# Shaping a minibinder against a UBA domain-containing protein

The target was a UBA domain-containing protein from Adineta steineri, possibly a single domain of it: MSMSDFYSCYQKTGQTFIEWKAELCEKMHHCGFTSSVHANKPREHALRDIYVMGIKSPKICQALLKEQNPDLETAEKIIQHD

The starting design was an 88-residue minibinder: MRLRLVGALAVPTPDGIVVYALVVLFDDDDRVVASAIIAVTLRRPEEPDGVTTETVEARLNNGTLVRLDPRYDARRRAVRVRVYRLPN

Computed backbone of the complex, before any changes:
């Protein structure tokens, strides 16, 4: 199915983080990721990328950008701290 | 393989903007091979109406070398970022 559905799935007005993550994970289930010895945890990396690009809160977005390539766990801690 | 810019986020700065571009490399079956978020800086020169852009080279998380070429699109009055894969 379309990778564009995943990469365009930004947080909606009024959507909680938990609801948004559930939608992202469902869309990611329909995406393919190449197994590669050079790329570690590609699904986690993709999810983190969309958190940065699509988070609704500008304050949280700026915090994510300041971390300079956070892993998924760090990104979720930043988002959930608020 | 196809290289695509799938998203961009513009952040204003005192002397310009920074564009954070999400660049993804897909294989021929549309599977994700590699990605990165790459920052591109656009600075205003001393003249208020000018924009200075710089080409950026960066590596995706699998080592693929890419180039981002920001350009001002006068028709849309917006910045566009073109992405290219470079030989390795």
């Amino acid at each position: 199915m379309s990778m564009s559905d995943f990469y365009s799935c930004y947080q909606k007005t009024g959507q909680t983080f938990i609801e948004w993550k559930a939608e992202l994970c469902e869309k990611m289930h329909h995406c393919g990721f190449t197994s590669s010895v050079h790329a570690n945890k590609p699904r986690e990396h993709a999810l983190r990328d969309i958190y940065v690009m699509g988070i609704k809160s500008p304050k949280i977005c700026q915090a994510l950008l300041k971390e300079q390539n956070p892993d998924l766990e760090t990104a979720e801690k930043i988002i959930q701290h608020d | 393989m196809r290289l695509r810019l799938v998203g961009a986020l513009a952040v204003p700065t005192p002397d310009g903007i920074v564009v954070y571009a999400l660049v993804v490399l897909f294989d021929d079956d549309d599977r994700v091979v590699a990605s990165a978020i790459i920052a591109v800086t656009l600075r205003r020169p001393e003249e208020p109406d000018g924009v200075t852009t710089e080409t950026v080279e960066a590596r995706l998380n699998n080592g693929t070398l890419v180039r981002l070429d920001p350009r001002y699109d006068a028709r849309r009055r917006a910045v566009r970022v073109r992405v290219y894969r470079l030989p390795n």

The site was largely helical, and the binder covered it with three β-strands. Binder V6, L22, V24 and F26 gathered around target Y7, while binder L9, Y20 and I37 met a nonpolar patch formed by target V52, M53, C61 and L65. On strand 3, binder V32 paired its backbone with the target loop at G32 and T34, and binder S35 hydrogen-bonded to target D49.

All structures and binding effects described here were computed, not observed. Each step mutated the working design, meaning the best one so far.

## 1. A8F/D30A

A8F/D30A was predicted to be strongly harmful. Binder A8, on strand 1, had only grazed target M53, and binder D30, on strand 3, had grazed target M3 and G32. The mutant could not be placed reliably on the target, so there were no new contacts to show which mutation was responsible.

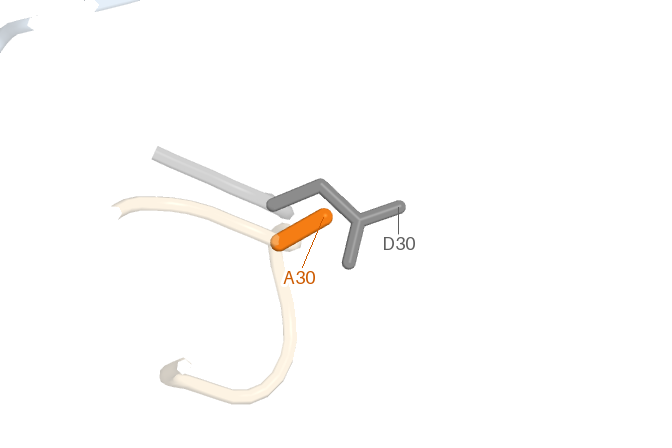
D30A is shown with the old side chain gray and the new one orange; target residues, blue in close-ups, are too distant to appear here. Each close-up shows one of several predicted models, with close polar atoms joined by dashes; the discussion ignores those that don't recur across predictions.

## 2. L9S/V32F

The predicted effect of L9S/V32F was negative. On strand 1, the small, polar serine gave up leucine's packing against target M53 and C61. On strand 3, phenylalanine reached target P42 and H45 but lost M3, Y7 and the backbone bond to T34. Either set of losses could have accounted for the result.

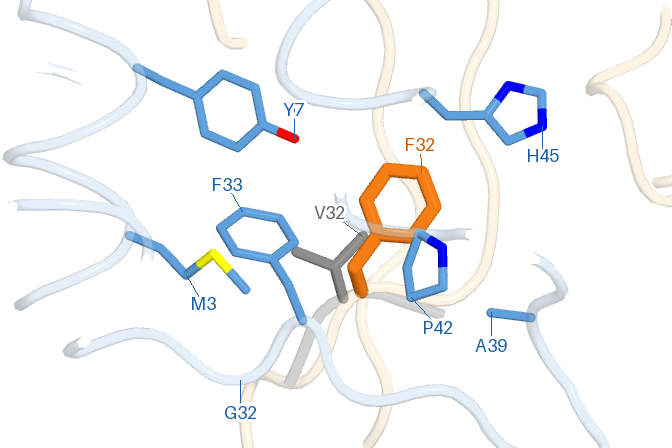
V32F is shown with target M3, Y7, G32, F33, P42 and H45.

## 3. L9F

L9F was predicted to be deleterious. The ring kept leucine's contacts with target M53 and C61 and added L65, so lost packing did not explain the outcome. An aromatic side chain may have been too bulky to fit this patch comfortably.

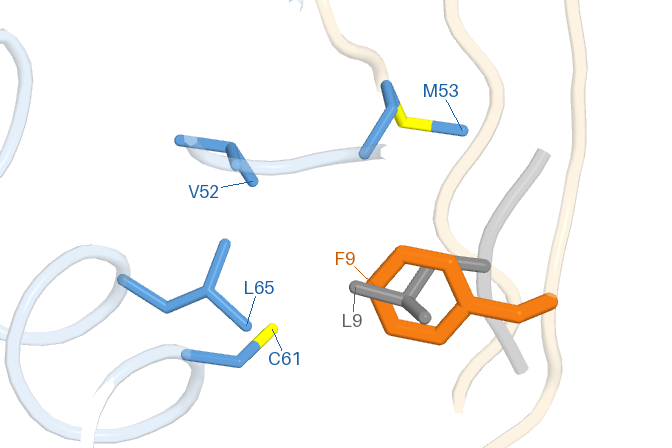
L9F appears beside target V52, M53, C61 and L65.

## 4. G7F/V24K

G7F/V24K had a strongly negative predicted effect. Binder G7, on strand 1, had lightly brushed target Y10 and M53, and binder V24, on strand 2, had rested against target Y7. No dependable model of the new complex emerged. Crowding by the ring and a charge placed in a nonpolar contact were both plausible causes.

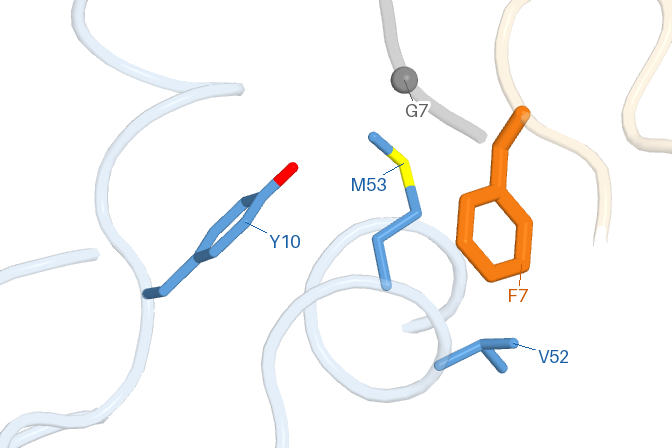
G7F is drawn with target Y10, V52 and M53.

## 5. G7Y/Y20L

G7Y/Y20L was predicted to be very harmful. A large ring replaced the binder's glycine near target Y10 and M53, while strand 2 lost the tyrosine that had leaned on target L65. The mutant's position on the target was uncertain, and the two effects could not be separated.

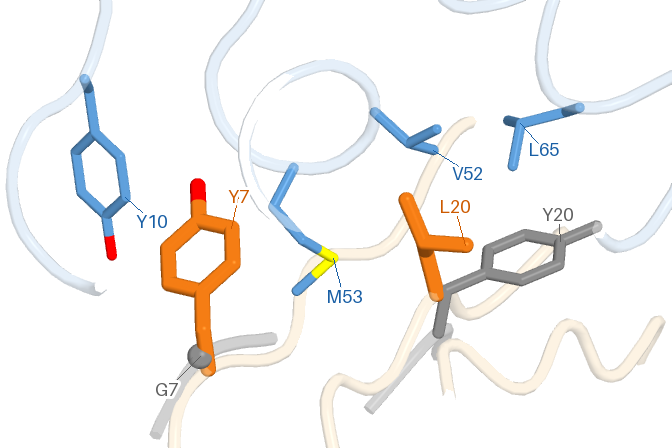
G7Y and Y20L are shown with target Y10, V52, M53 and L65.

## 6. D30E

D30E was predicted to be neutral. Glutamate kept the negative charge on a longer side chain and, like aspartate, only skimmed target M3 and G32. Binder V32 gained a backbone hydrogen bond to target T34 without evident benefit, and the mutation was not kept.

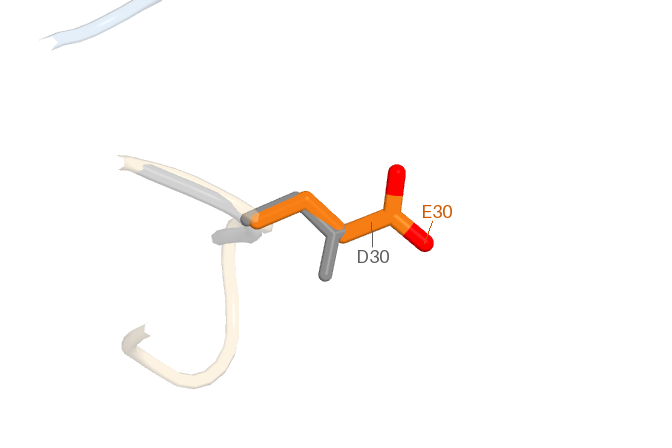
D30E is shown with no target residue near enough to draw.

## 7. D30N

D30N was predicted to be harmless, though no improvement. Asparagine removed the charge while keeping the same faint contact with target M3 and G32. Together with step 6, this suggested that neither charge nor exact length mattered much at this peripheral position. The starting sequence remained the working design.

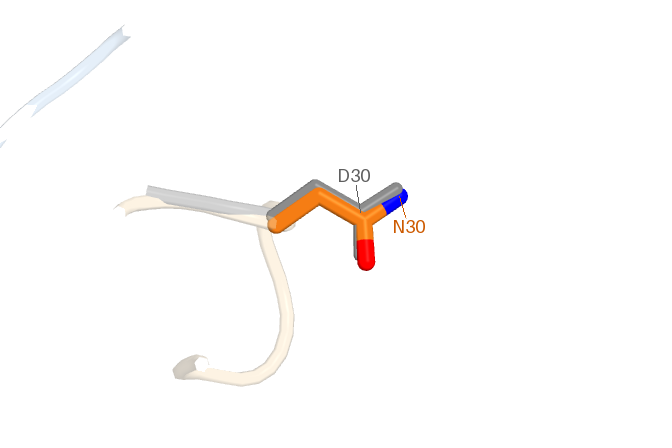
D30N appears alone, with no target residue in drawing range.

## 8. L22M/R31S

For L22M/R31S, the predicted effect was strongly negative. On strand 2, methionine still met target Y7, D49 and M53, and on strand 3, serine still met target G32 and F33. Binder V32 lost its contact with target Y7, but the contacts otherwise offered little explanation for so large a change.

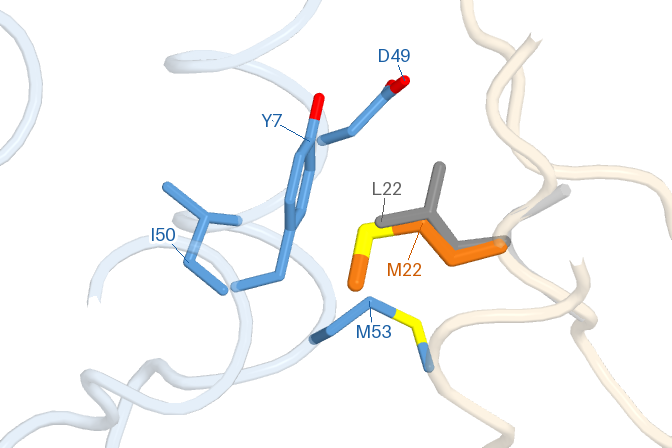
L22M is shown among target Y7, D49, I50 and M53.

## 9. V6F/P70G

V6F/P70G was predicted to be harmful. On strand 1, phenylalanine kept valine's contact with target Y7, added S4, and made a backbone hydrogen bond to target Y10. Binder position 70, on strand 6, had no steady target contact before or after. The ring may have fitted poorly, or the flexible glycine may have loosened the binder's fold.

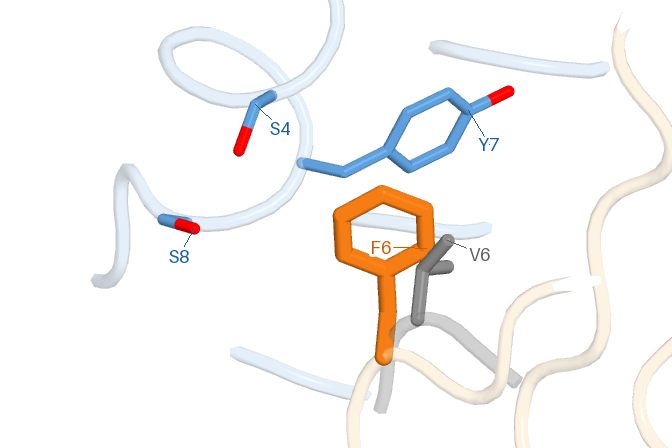
V6F is drawn beside target S4, Y7 and S8.

## 10. A8Q/L9V

A8Q/L9V was predicted to be beneficial. Glutamine, like alanine, made only glancing contact with target M53, and valine preserved leucine's packing against target M53 and C61. The contacts therefore did not explain the gain. Valine's β-branched side chain generally suits strands, but neither mutation was tested alone. Both were carried into the working design.

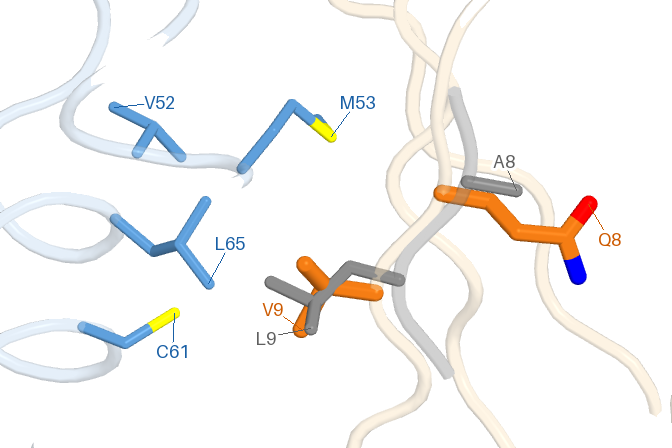
A8Q and L9V are shown with target V52, M53, C61 and L65.

## 11. G7K

G7K was predicted to be strongly deleterious. Lysine pressed against target Y10 and M53, which glycine had scarcely reached, while binder R31 lost contact with target F33. Every variant with a large residue at binder position 7 fared badly, and this one isolated the effect. Glycine probably allowed the strand to lie close to the target.

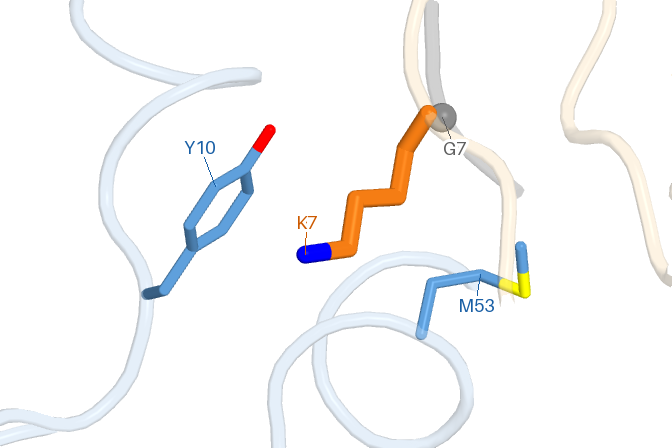
G7K appears next to target Y10 and M53.

## 12. I37V

The predicted effect of I37V was large and negative. In the working design, binder I37 on strand 3 lay against target D49, V52 and M53. Valine kept D49 and M53 but no longer reached V52. Because both side chains are β-branched and nonpolar, the likely difference was the reach of isoleucine's extra carbon.

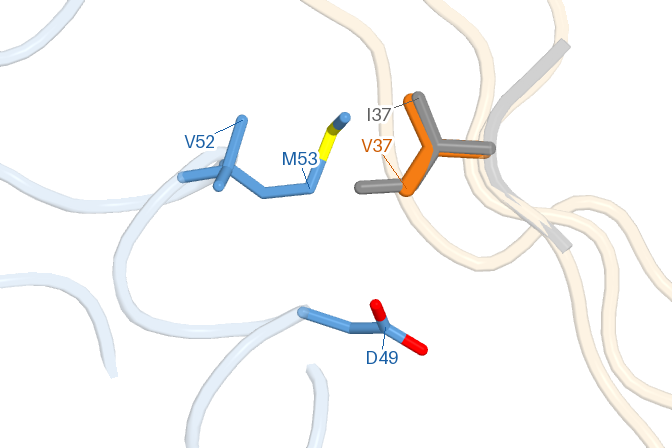
I37V is shown with target D49, V52 and M53.

## 13. Q8N/I37F

Q8N/I37F was predicted to be deleterious. Binder position 8 stayed in marginal contact with target M53, while phenylalanine kept isoleucine's partners and added target L65. New hydrogen bonds linked binder R4 to target S4 and S8, and the backbone of binder V6 to target Y10.

However, binder S35 lost its bond to target D49, and binder V9 and R31 lost their packing against target M53 and F33, respectively. The larger ring may have shifted the whole interface, although its effect was not separated from that of Q8N.

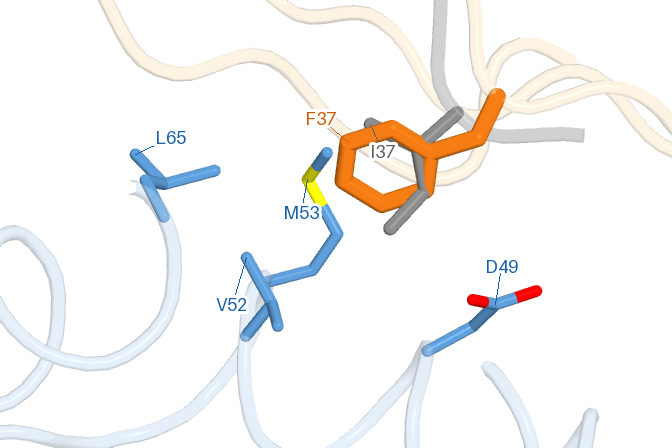
I37F is drawn among target D49, V52, M53 and L65.

## 14. L22V

L22V was predicted to be helpful. The shorter side chain on strand 2 gave up target Y7 but kept D49 and M53. Elsewhere, binder V6 gained target M53, and the backbones of binder V33 and I37 formed hydrogen bonds to target N40 and N69, respectively. Binder V9 eased away from target M53 and C61, and binder I37 from target D49.

A smaller central residue may have let the sheet settle differently, bringing its backbone within reach of polar partners. L22V joined the working design.

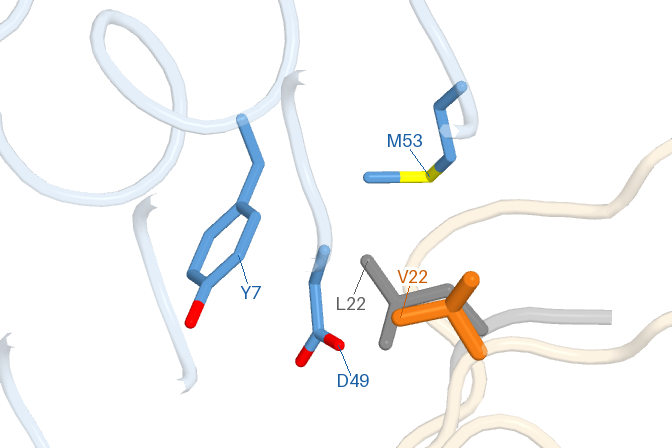
L22V is shown beside target Y7, D49 and M53.

## 15. Y20M

Y20M had a strongly negative predicted effect. Methionine still touched target L65, but the binder's backbone bonds to target N40 and N69 disappeared. Binder loop residue N61 exchanged its contact with target N40 for a hydrogen bond to target H45, and binder I37 regained target D49. The rigid tyrosine ring may have maintained an orientation that an aliphatic chain could not, which would also fit Y20L in step 5.

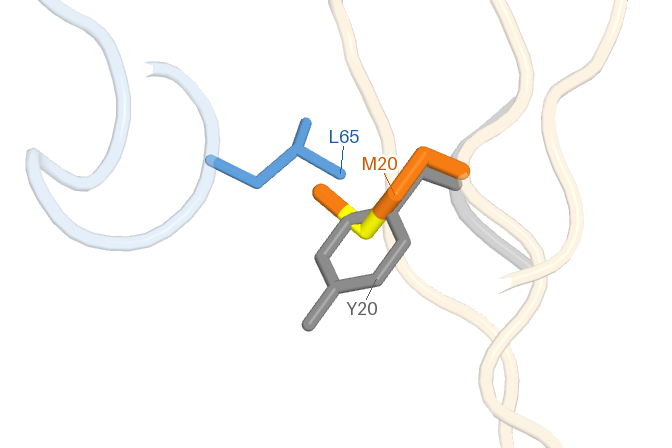
Y20M appears with target L65.

## 16. S35E

S35E was predicted to be very harmful. Serine had hydrogen-bonded to target D49. Glutamate instead lay against target H45, hydrogen-bonded to it and formed a salt bridge with target R48, but it also brought a negative charge close to D49.

Although binder N61 gained a bond to target H45, binder V32 lost its backbone bonding to target T34, and binder R31 lost target F33. Charge repulsion and disturbed loop pairing probably outweighed the new interactions.

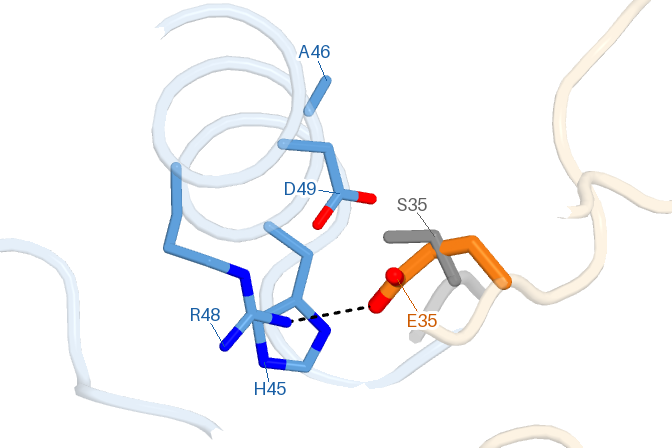
S35E is drawn with target H45, A46, R48 and D49.

## 17. V22A

V22A was predicted to be strongly deleterious. Valine had sat against target D49 and M53, whereas the alanine mutant had no trustworthy bound arrangement. Shortening leucine had been favorable, but a lone methyl group probably left too little packing surface or supported the strand less well.

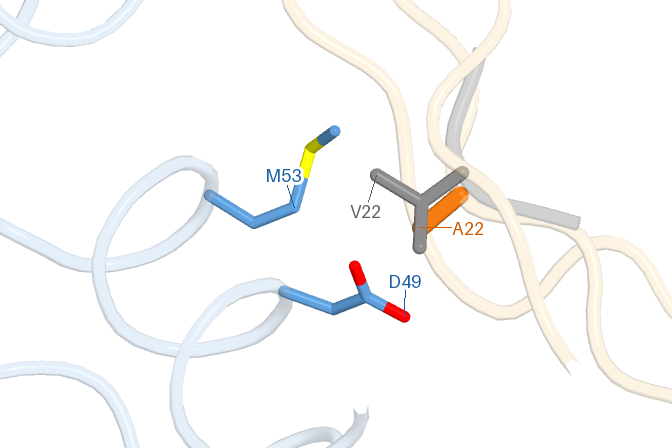
V22A is shown near target D49 and M53.

## 18. V9A/F26H

For V9A/F26H, the predicted effect was strongly negative. Binder V9 had by now only brushed target V52, M53, C61 and L65, while binder F26, on strand 2, had rested on target M3. The new complex could not be modelled with confidence. Polar histidine may have suited the methionine poorly, or alanine may have weakened strand 1.

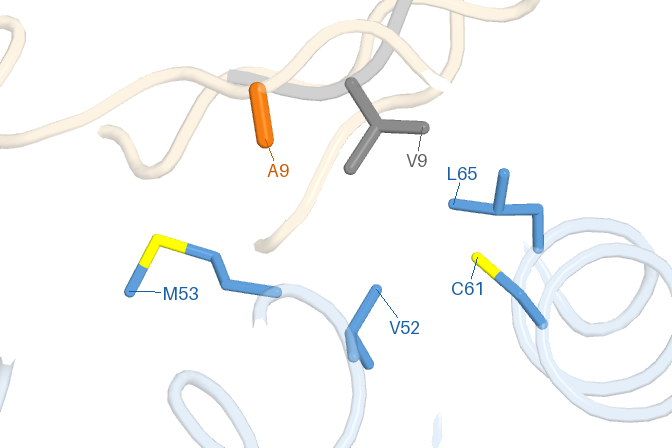
V9A appears with target V52, M53, C61 and L65.

## The final design

The best design overall carried A8Q/L9V/L22V, from steps 10 and 14. It was predicted to improve on the start, and its interface was modelled with confidence.

Final sequence: MRLRLVGQVAVPTPDGIVVYAVVVLFDDDDRVVASAIIAVTLRRPEEPDGVTTETVEARLNNGTLVRLDPRYDARRRAVRVRVYRLPN

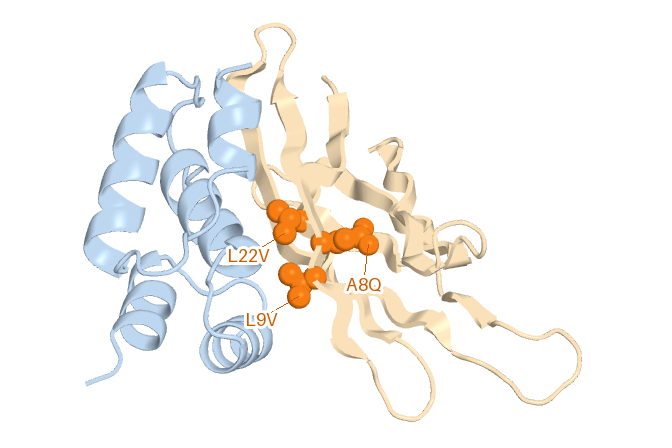
The final complex is shown with the target pale blue, the binder pale orange, and the side chains changed by A8Q/L9V/L22V as orange spheres.

## What this target wants from a binder

The predictions favored a closely fitting, mostly nonpolar sheet. Binder V6, V22 and V24 covered the region around target Y7 and M53, with glycine retained at binder position 7. Size mattered in both directions: valine did better than leucine or alanine at binder position 22, while isoleucine did better than valine at position 37, where it reached target V52. Tyrosine was preferred at binder position 20, against target L65. Binder F26 covered target M3, although its contribution was never isolated.

Strand 3 supplied the hydrogen bonds. The favored design kept a small, uncharged serine at binder position 35 for target D49, and used the backbones of binder V32, V33 and I37 to engage target G32, T34, N40 and N69. Binder position 30 tolerated conservative changes.

The predictions argued against a large side chain at binder position 7, phenylalanine at 9, methionine at 20, glutamate at 35, and any trimming of V22 or I37. Added contacts were a poor guide on their own, since several bulkier variants touched more of the target and were still predicted to be harmful.